A tryptophan on a loop near the amino terminus marked one side of this site on a DUF1499 domain-containing protein from Crateriforma. Beside it lay a helical leucine and a stretch of strands rich in histidines and charged residues.

Target sequence: MLDNWIKGLTQNYARYDAESKDHDLRPVAMALSVDAMRQRLESWTQLQSHWSVIGHEGRDGRCHLHLTRKTQLFGFVDDINVEIVPDANGCLVHAESQSRVGKGDFGQNKRNLKELRHGIMG

Starting nanobody: QVQLQESGGGLVQAGSSLRLACAATGSIFIPAVMGWYRQAPGKQRGMVAIIIIGGSTIYADSVKGRFTISRDNAKNTVYLQMNSLKPEDTATYYCHAALSLFGLSGGNPYQYWGQGTQVTVSS

Modelled complex:
């Protein structure tokens, strides 16, 4: 039931999904350690004028990284939550993007995740 | 680390209302997910209501129309307004928070539970 509800969150939410028809919206495998990947994303984020790092927390070899993206004109905030998980040859990066104000995102959360992918891939 | 503190439980008569509150402290993160679960003696813990940061909600069928979940993101607090209480609502109510929707799946370490608050509804 919860999984169906999550899949139905289409107007103000997007996530990487291994079964996505859009390959740019799939989890990303990287040949980097969890901590190296986190550092890359934090550094990349600091170079993005509309993005900010809120913080990170590591546990059990995994890392949760919380980023935000703001629009310049109205200051609407999207929350980008990144889960970096150890994988056989490095790490696997999962992410979701969620609008704080829920009147439809016009695809912005998907665009946030595609932009994040450039940060992941380098 | 996120710490959750529930309040608002108690003993009430059927038909009464209660409001539960749960504050998340000890972290700068705004949890992507907050919610309420309940467990009666001899039963498994079950979802009551969940709310995400953008305001979308889901309710257990047994509480739809009677319970309302809300959250105040500035205070990192989730509320459960419980109206028209029935004896079958008697349970320990647990606050839940997750840093992402990935935290709703088993095994994700970034989810947190409160200690629970007792709600007892007498006939």
């Amino acid at each position: 039931m919860l999984d169906n509800w999550i899949k139905g969150l289409t107007q103000n939410y997007a996530r990487y999904d291994a079964e996505s028809k859009d390959h740019d919206l799939r989890p990303v495998a990287m040949a980097l350690s969890v901590d190296a990947m986190r550092q890359r994303l934090e550094s990349w984020t600091q170079l993005q004028s509309h993005w900010s790092v809120i913080g990170h927390e590591g546990r059990d070899g995994r890392c949760h990284l919380h980023l935000t993206r703001k629009t310049q004109l109205f200051g609407f905030v999207d929350d980008i939550n990144v889960e970096i998980v150890p994988d056989a040859n490095g790490c696997l990066v999962h992410a979701e993007s969620q609008s704080r104000v829920g009147k439809g995102d016009f695809g912005q959360n998907k665009r946030n995740l595609k932009e994040l992918r450039h940060g992941i891939m380098g | 680390q996120v710490q959750l503190q529930e309040s608002g439980g108690g003993l009430v008569q059927a038909g009464s209302s209660l409001r539960l509150a749960c504050a998340a402290t000890g972290s700068i993160f705004i949890p992507a997910v907050m919610g309420w679960y309940r467990q009666a003696p001899g039963k498994q813990r079950g979802m009551v209501a969940i709310i995400i940061i953008g305001g979308s909600t889901i309710y257990a069928d047994s509480v739809k129309g009677r319970f309302t979940i809300s959250r105040d993101n500035a205070k990192n607090t989730v509320y459960l307004q419980m109206n028209s209480l029935k004896p079958e609502d008697t349970a320990t109510y647990y606050c839940h928070a997750a840093l992402s929707l990935f935290g709703l799946s088993g095994g994700n370490p970034y989810q947190y539970w409160g200690q629970g608050t007792q709600v007892t509804v007498s006939s």

Both chains are numbered sequentially, without an antibody numbering scheme. All complexes were computer models, so structures and binding outcomes alike were predicted, not measured. Each step mutated the parent sequence, the best nanobody up to that point.

## Step 1: S56F

S56F replaced a CDR2 serine that only grazed target W5 and L9. The mutant was expected to be a weaker binder. The ring reached L9, but binder I53, G54 and T57 lost backbone hydrogen bonds to target Q98 and W5, suggesting that its bulk unsettled the loop.

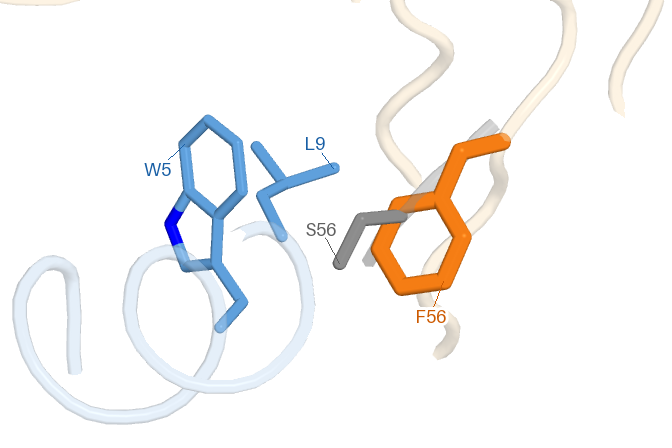
S56F near target W5 and L9, with the old side chain gray, the new one orange and target residues blue. Dashes in these pictures mark polar contacts in a single prediction; a bond that most other predictions lack is treated as absent in the text.

## Step 2: Y110W

Y110W changed a CDR3 tyrosine that lay against target E57, R59, H64 and E83 and hydrogen-bonded to the backbone of E57, R59 and R62. The mutation was predicted to be advantageous and was carried forward. Tryptophan gave up those bonds but added packing against R62 and C63, so nonpolar coverage apparently mattered more here than the hydroxyl.

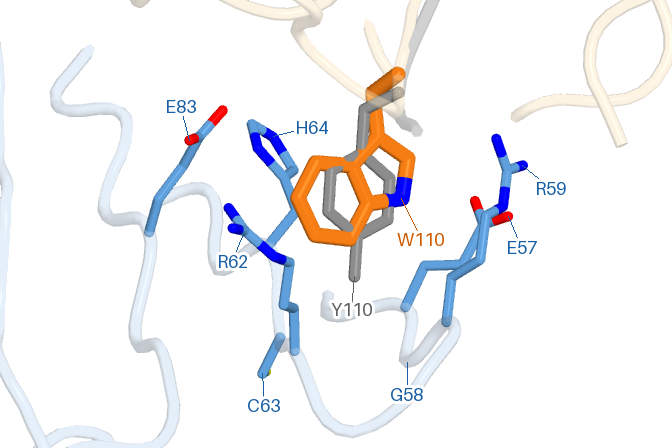
Y110W among target E57, R59, R62, C63, H64 and E83.

## Step 3: S56N

S56N revisited the serine at the edge of target W5 and L9. It was predicted to be tolerated, without gain, and was not kept. Asparagine met L9 and, being smaller than phenylalanine, probably fitted more easily.

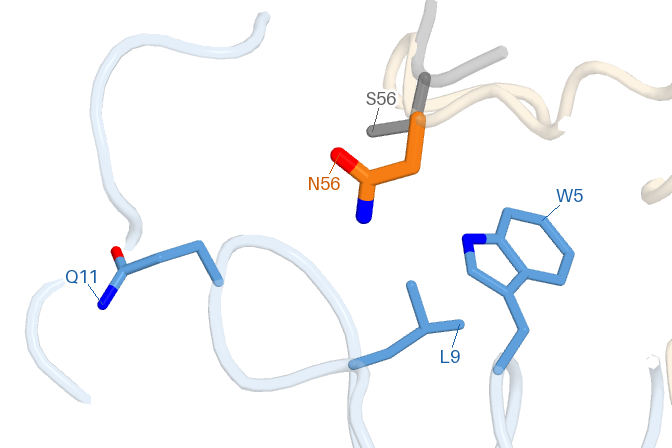
S56N beside target W5, L9 and Q11.

## Step 4: I50D+I52S+G54H

In CDR2, I50 rested on target L2 and W5, I52 on W5, L9 and Q98, and G54 formed a backbone hydrogen bond to Q98. I50D+I52S+G54H was predicted to be severely damaging. No reliable binding arrangement emerged. Polar side chains facing a hydrophobic patch were a plausible cause, although the glycine replacement could also have contributed.

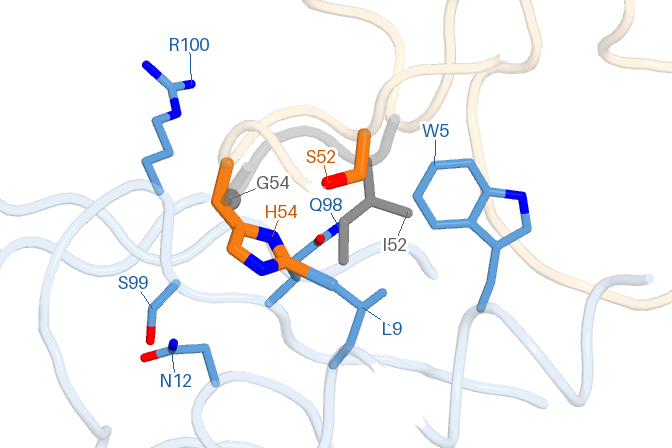
G54H and I52S near target W5, L9, Q98 and R100.

## Step 5: Y112H

Y112H altered a CDR3 tyrosine that leaned on target R59 and hydrogen-bonded to it. A weaker binder was expected. Histidine scarcely met the arginine, probably because it lacked the reach of tyrosine's hydroxyl.

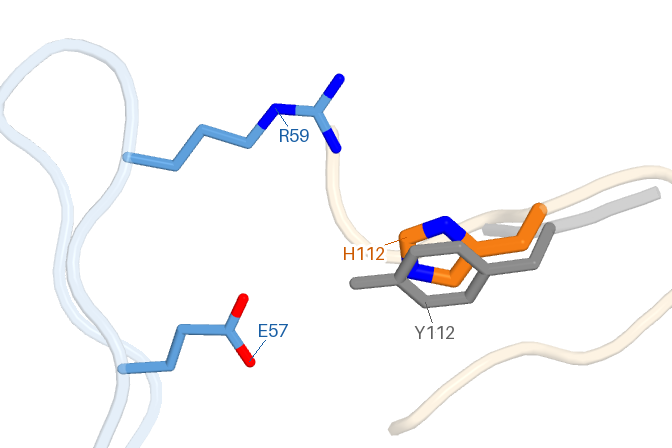
Y112H near target E57 and R59.

## Step 6: L101F

L101F enlarged a CDR3 leucine that contacted target I6 and Y13, with a backbone hydrogen bond to E96. This variant was expected to be a stronger binder and became the parent sequence. As the nanobody shifted, phenylalanine kept that bond and lay against I6, T10, E96 and Q98. The ring likely filled the space between loop and strand more fully.

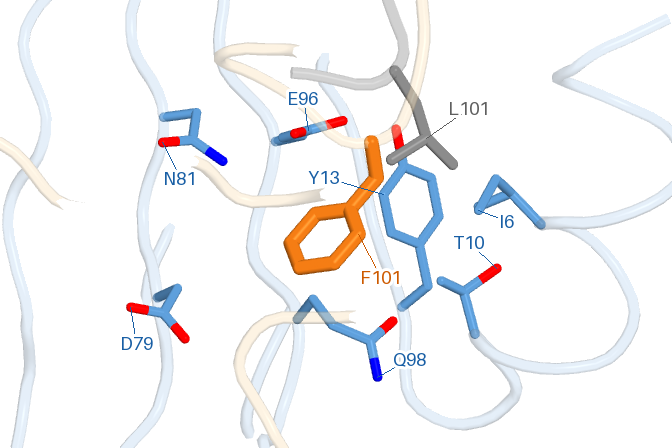
L101F among target I6, T10, Y13, E96 and Q98.

## Step 7: G54W+F102W+W110Y

G54W+F102W+W110Y changed a glycine just brushing target R100, a phenylalanine against D3, I6, K7, T10 and Y13, and the tryptophan spanning the patch around R59 and H64. The combination was predicted to be highly damaging, and no trustworthy complex was obtained. Tyrosine had ranked below tryptophan at 110 before, but the added bulk at 54 or 102 may also have hurt.

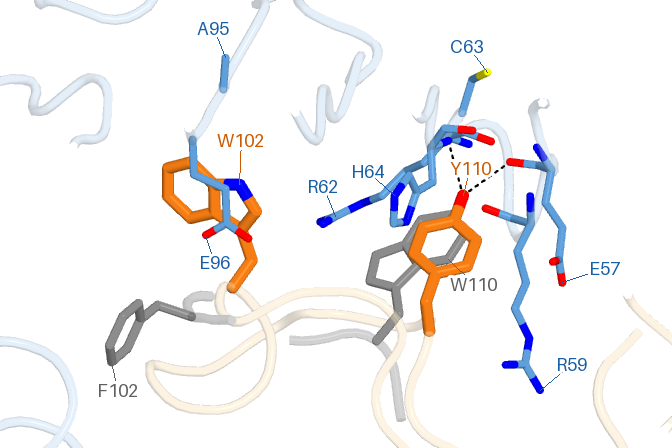
W110Y and F102W with target E57, R59, R62, H64, A95 and E96.

## Step 8: F102L

F102L removed the ring lying along target D3, I6, K7, T10 and Y13. The prediction was that this would be damaging. The nanobody moved, placing leucine against R15, E83, H94, A95 and E96, where phenylalanine had sat in the starting design. The smaller side chain presumably covered that surface less well.

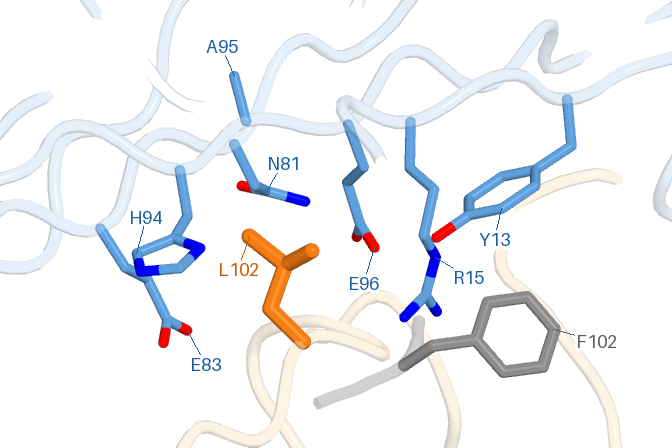
F102L near target R15, E83, H94, A95 and E96.

## Step 9: A32L

A32L lengthened a CDR1 alanine that had only slight contact with target N81. The result was expected to be a much weaker binder. Leucine reached Q98, but the nanobody was displaced and binder I30 lost its backbone hydrogen bond to target H66. There may have been too little room for a branched side chain.

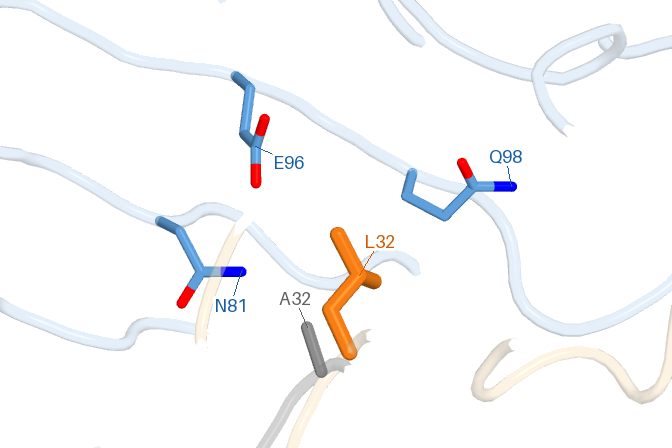
A32L near target N81, E96 and Q98.

## Step 10: G54R+L104N+P109G

Binder G54 and P109 skimmed target R100 and L2, respectively, while L104 lay across N81, V82, E83, A95 and E96, its backbone bonded to R15 and H94. G54R+L104N+P109G was predicted to be strongly damaging. Arginine gained contacts around target Q98 and glycine bonded to R59, but asparagine left the strands. Losing leucine's packing may have outweighed the gains, though no mutation was tested alone.

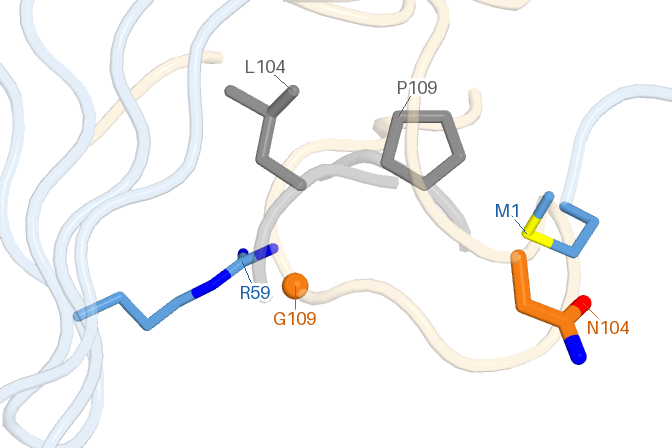
L104N and P109G with target M1 and R59, the old binder laid onto the new pose.

## Step 11: I30V+S56R+I58L

I30V+S56R+I58L changed an isoleucine touching target I54 and backbone-bonded to H66, the serine now against L9, and an isoleucine on W5. A far weaker binder was expected. In a shifted complex, valine had no stable contact, arginine lay on W5 and L9, and leucine stayed on W5. Bulk at 56 may again have been unfavorable, but the effects could not be separated.

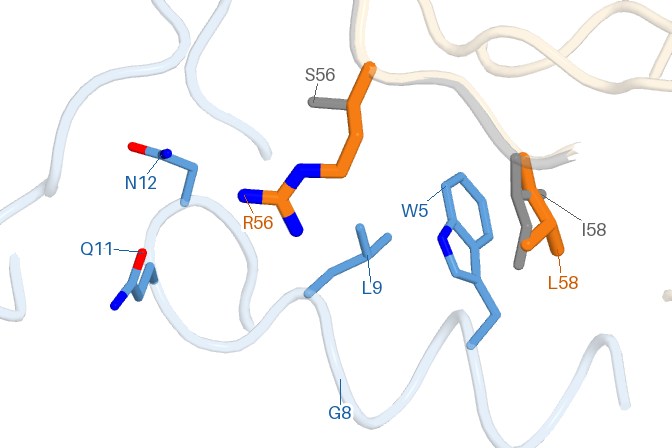
S56R and I58L near target W5 and L9, the old binder laid onto the new pose.

## Step 12: S100Q+L104A+Q111E

In CDR3, S100 touched target N81, L104 covered the strands around E83 and A95, and Q111 lay at the fringe of L2 and R59. Together, S100Q+L104A+Q111E was predicted to be damaging. Glutamine hydrogen-bonded to target H64 and glutamate stayed peripheral. Alanine bonded to E83 through its backbone but packed only against H94, so lost nonpolar surface was one possible cause.

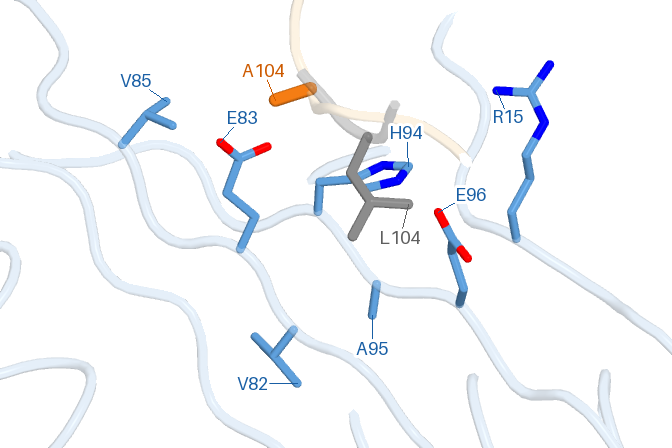
L104A near target R15, E83, H94, A95 and E96.

## Step 13: Y112F

Y112F removed the hydroxyl from a tyrosine now only loosely touching target E57 and R59. The variant was expected to be a weaker binder. Phenylalanine merely brushed R59. Such faint contacts explained little, although this result and Y112H both hinted at a role for the hydroxyl.

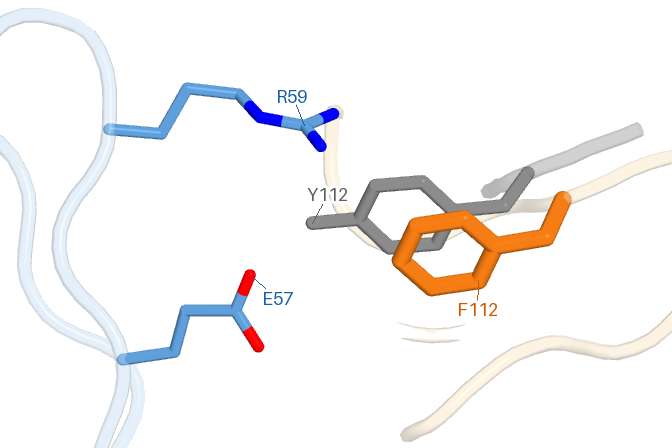
Y112F beside target E57 and R59.

## Step 14: W110F

W110F shrank the ring that covered target E57, G58, R59, R62, C63, H64 and E83 and hydrogen-bonded to E83. It was predicted to be tolerated, about level with the parent sequence, which was retained. Despite a shift, phenylalanine covered nearly the same patch without the bond, suggesting that aromatic packing sufficed.

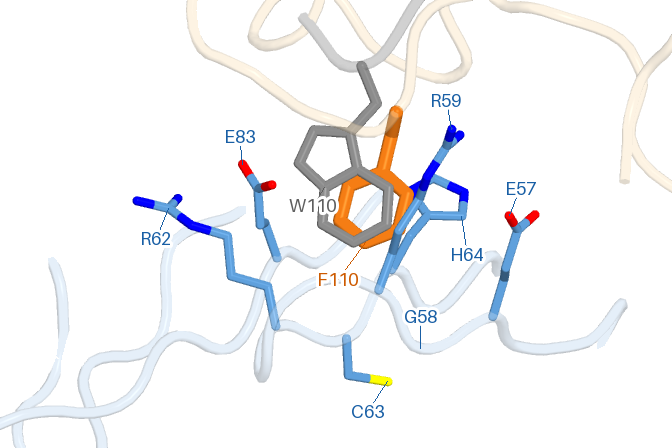
W110F among target E57, R59, R62, C63, H64 and E83.

## Step 15: F29L+T57A+W110F

F29L+T57A+W110F combined the same ring exchange with mutations of a CDR1 phenylalanine on target G55 and a CDR2 threonine glancing off L9. The set was predicted to be advantageous and was adopted. Leucine contacted target I54 and G55, alanine remained marginal, and F110 covered the whole tryptophan patch. With the nanobody repositioned, its S100 bonded to target E83, F101 reached Y13 and F102 reached R15. Since W110F alone had been neutral, the gain probably required one or both of the other mutations.

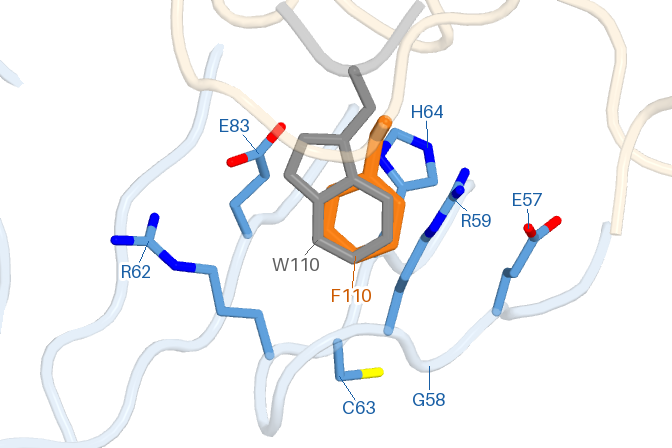
W110F against target E57, G58, R59, R62, C63, H64 and E83.

## Step 16: I58V

I58V shortened a CDR2 isoleucine resting on target W5, I6 and L9. Predicted to be tolerated but no improvement, it was left out. Valine held W5 and L9 while binder F101 picked up I6, perhaps offsetting the missing methyl group.

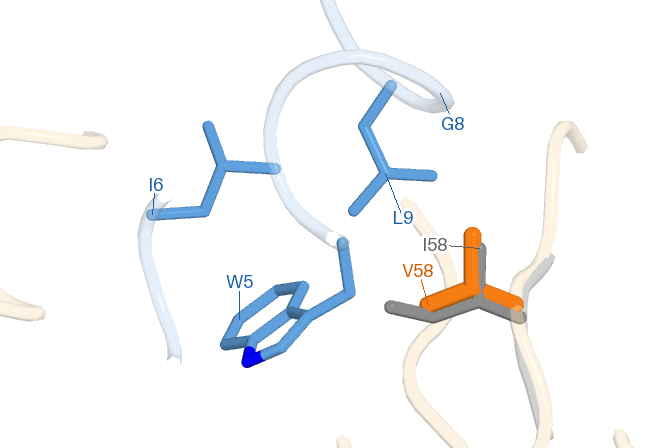
I58V beside target W5, I6 and L9.

## Step 17: I52F

I52F put a ring in place of an isoleucine against target L9. The mutant was expected to be a weaker binder. Phenylalanine still touched L9, but binder I58 lost that contact and F101 lost target T10, which suggested crowding.

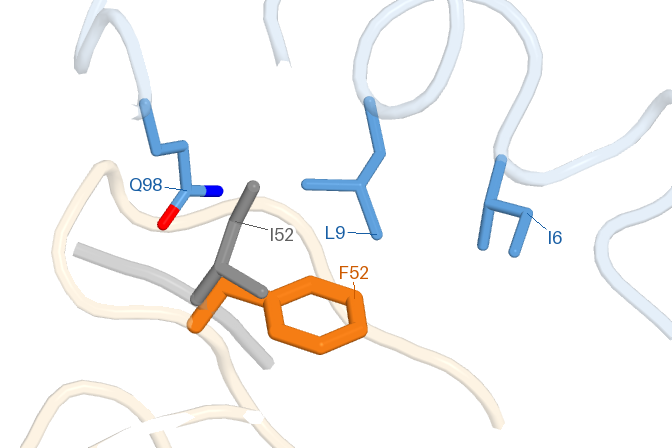
I52F near target I6, L9 and Q98.

## What the predictions favored

The best design carried F29L+T57A+L101F+Y110F. It had a confidently modeled interface and was expected to be a much stronger binder than the starting nanobody.

Final nanobody: QVQLQESGGGLVQAGSSLRLACAATGSILIPAVMGWYRQAPGKQRGMVAIIIIGGSAIYADSVKGRFTISRDNAKNTVYLQMNSLKPEDTATYYCHAALSFFGLSGGNPFQYWGQGTQVTVSS

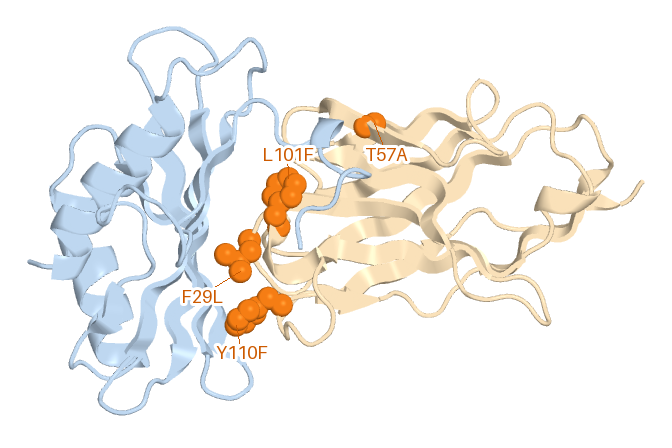
The final complex, with the target pale blue, the binder pale orange and side chains that differ from the start as orange spheres.

The predictions favored aromatic rings in CDR3. Phenylalanine outranked leucine at 101, between target L9, Y13 and Q98, and at 102, against R15, H94 and E96. At 110, tryptophan or phenylalanine suited the patch around target R59 and H64, probably because even charged side chains offer nonpolar stems for packing. Tyrosine was preferred at 112, where it finally hydrogen-bonded to target E57.

Target W5 and L9 were best served by aliphatic side chains at binder 50, 52 and 58, with valine acceptable at 58. Leucine at 29, facing target I54 and G55, and alanine at 57 were supported only as part of a combination.

The models argued against extra bulk at binder 32, 52 and 56. Less certainly, because the evidence came from combined mutations, they also disfavored polar residues at 50 and 52, large ones at 54, and giving up the leucine at 104.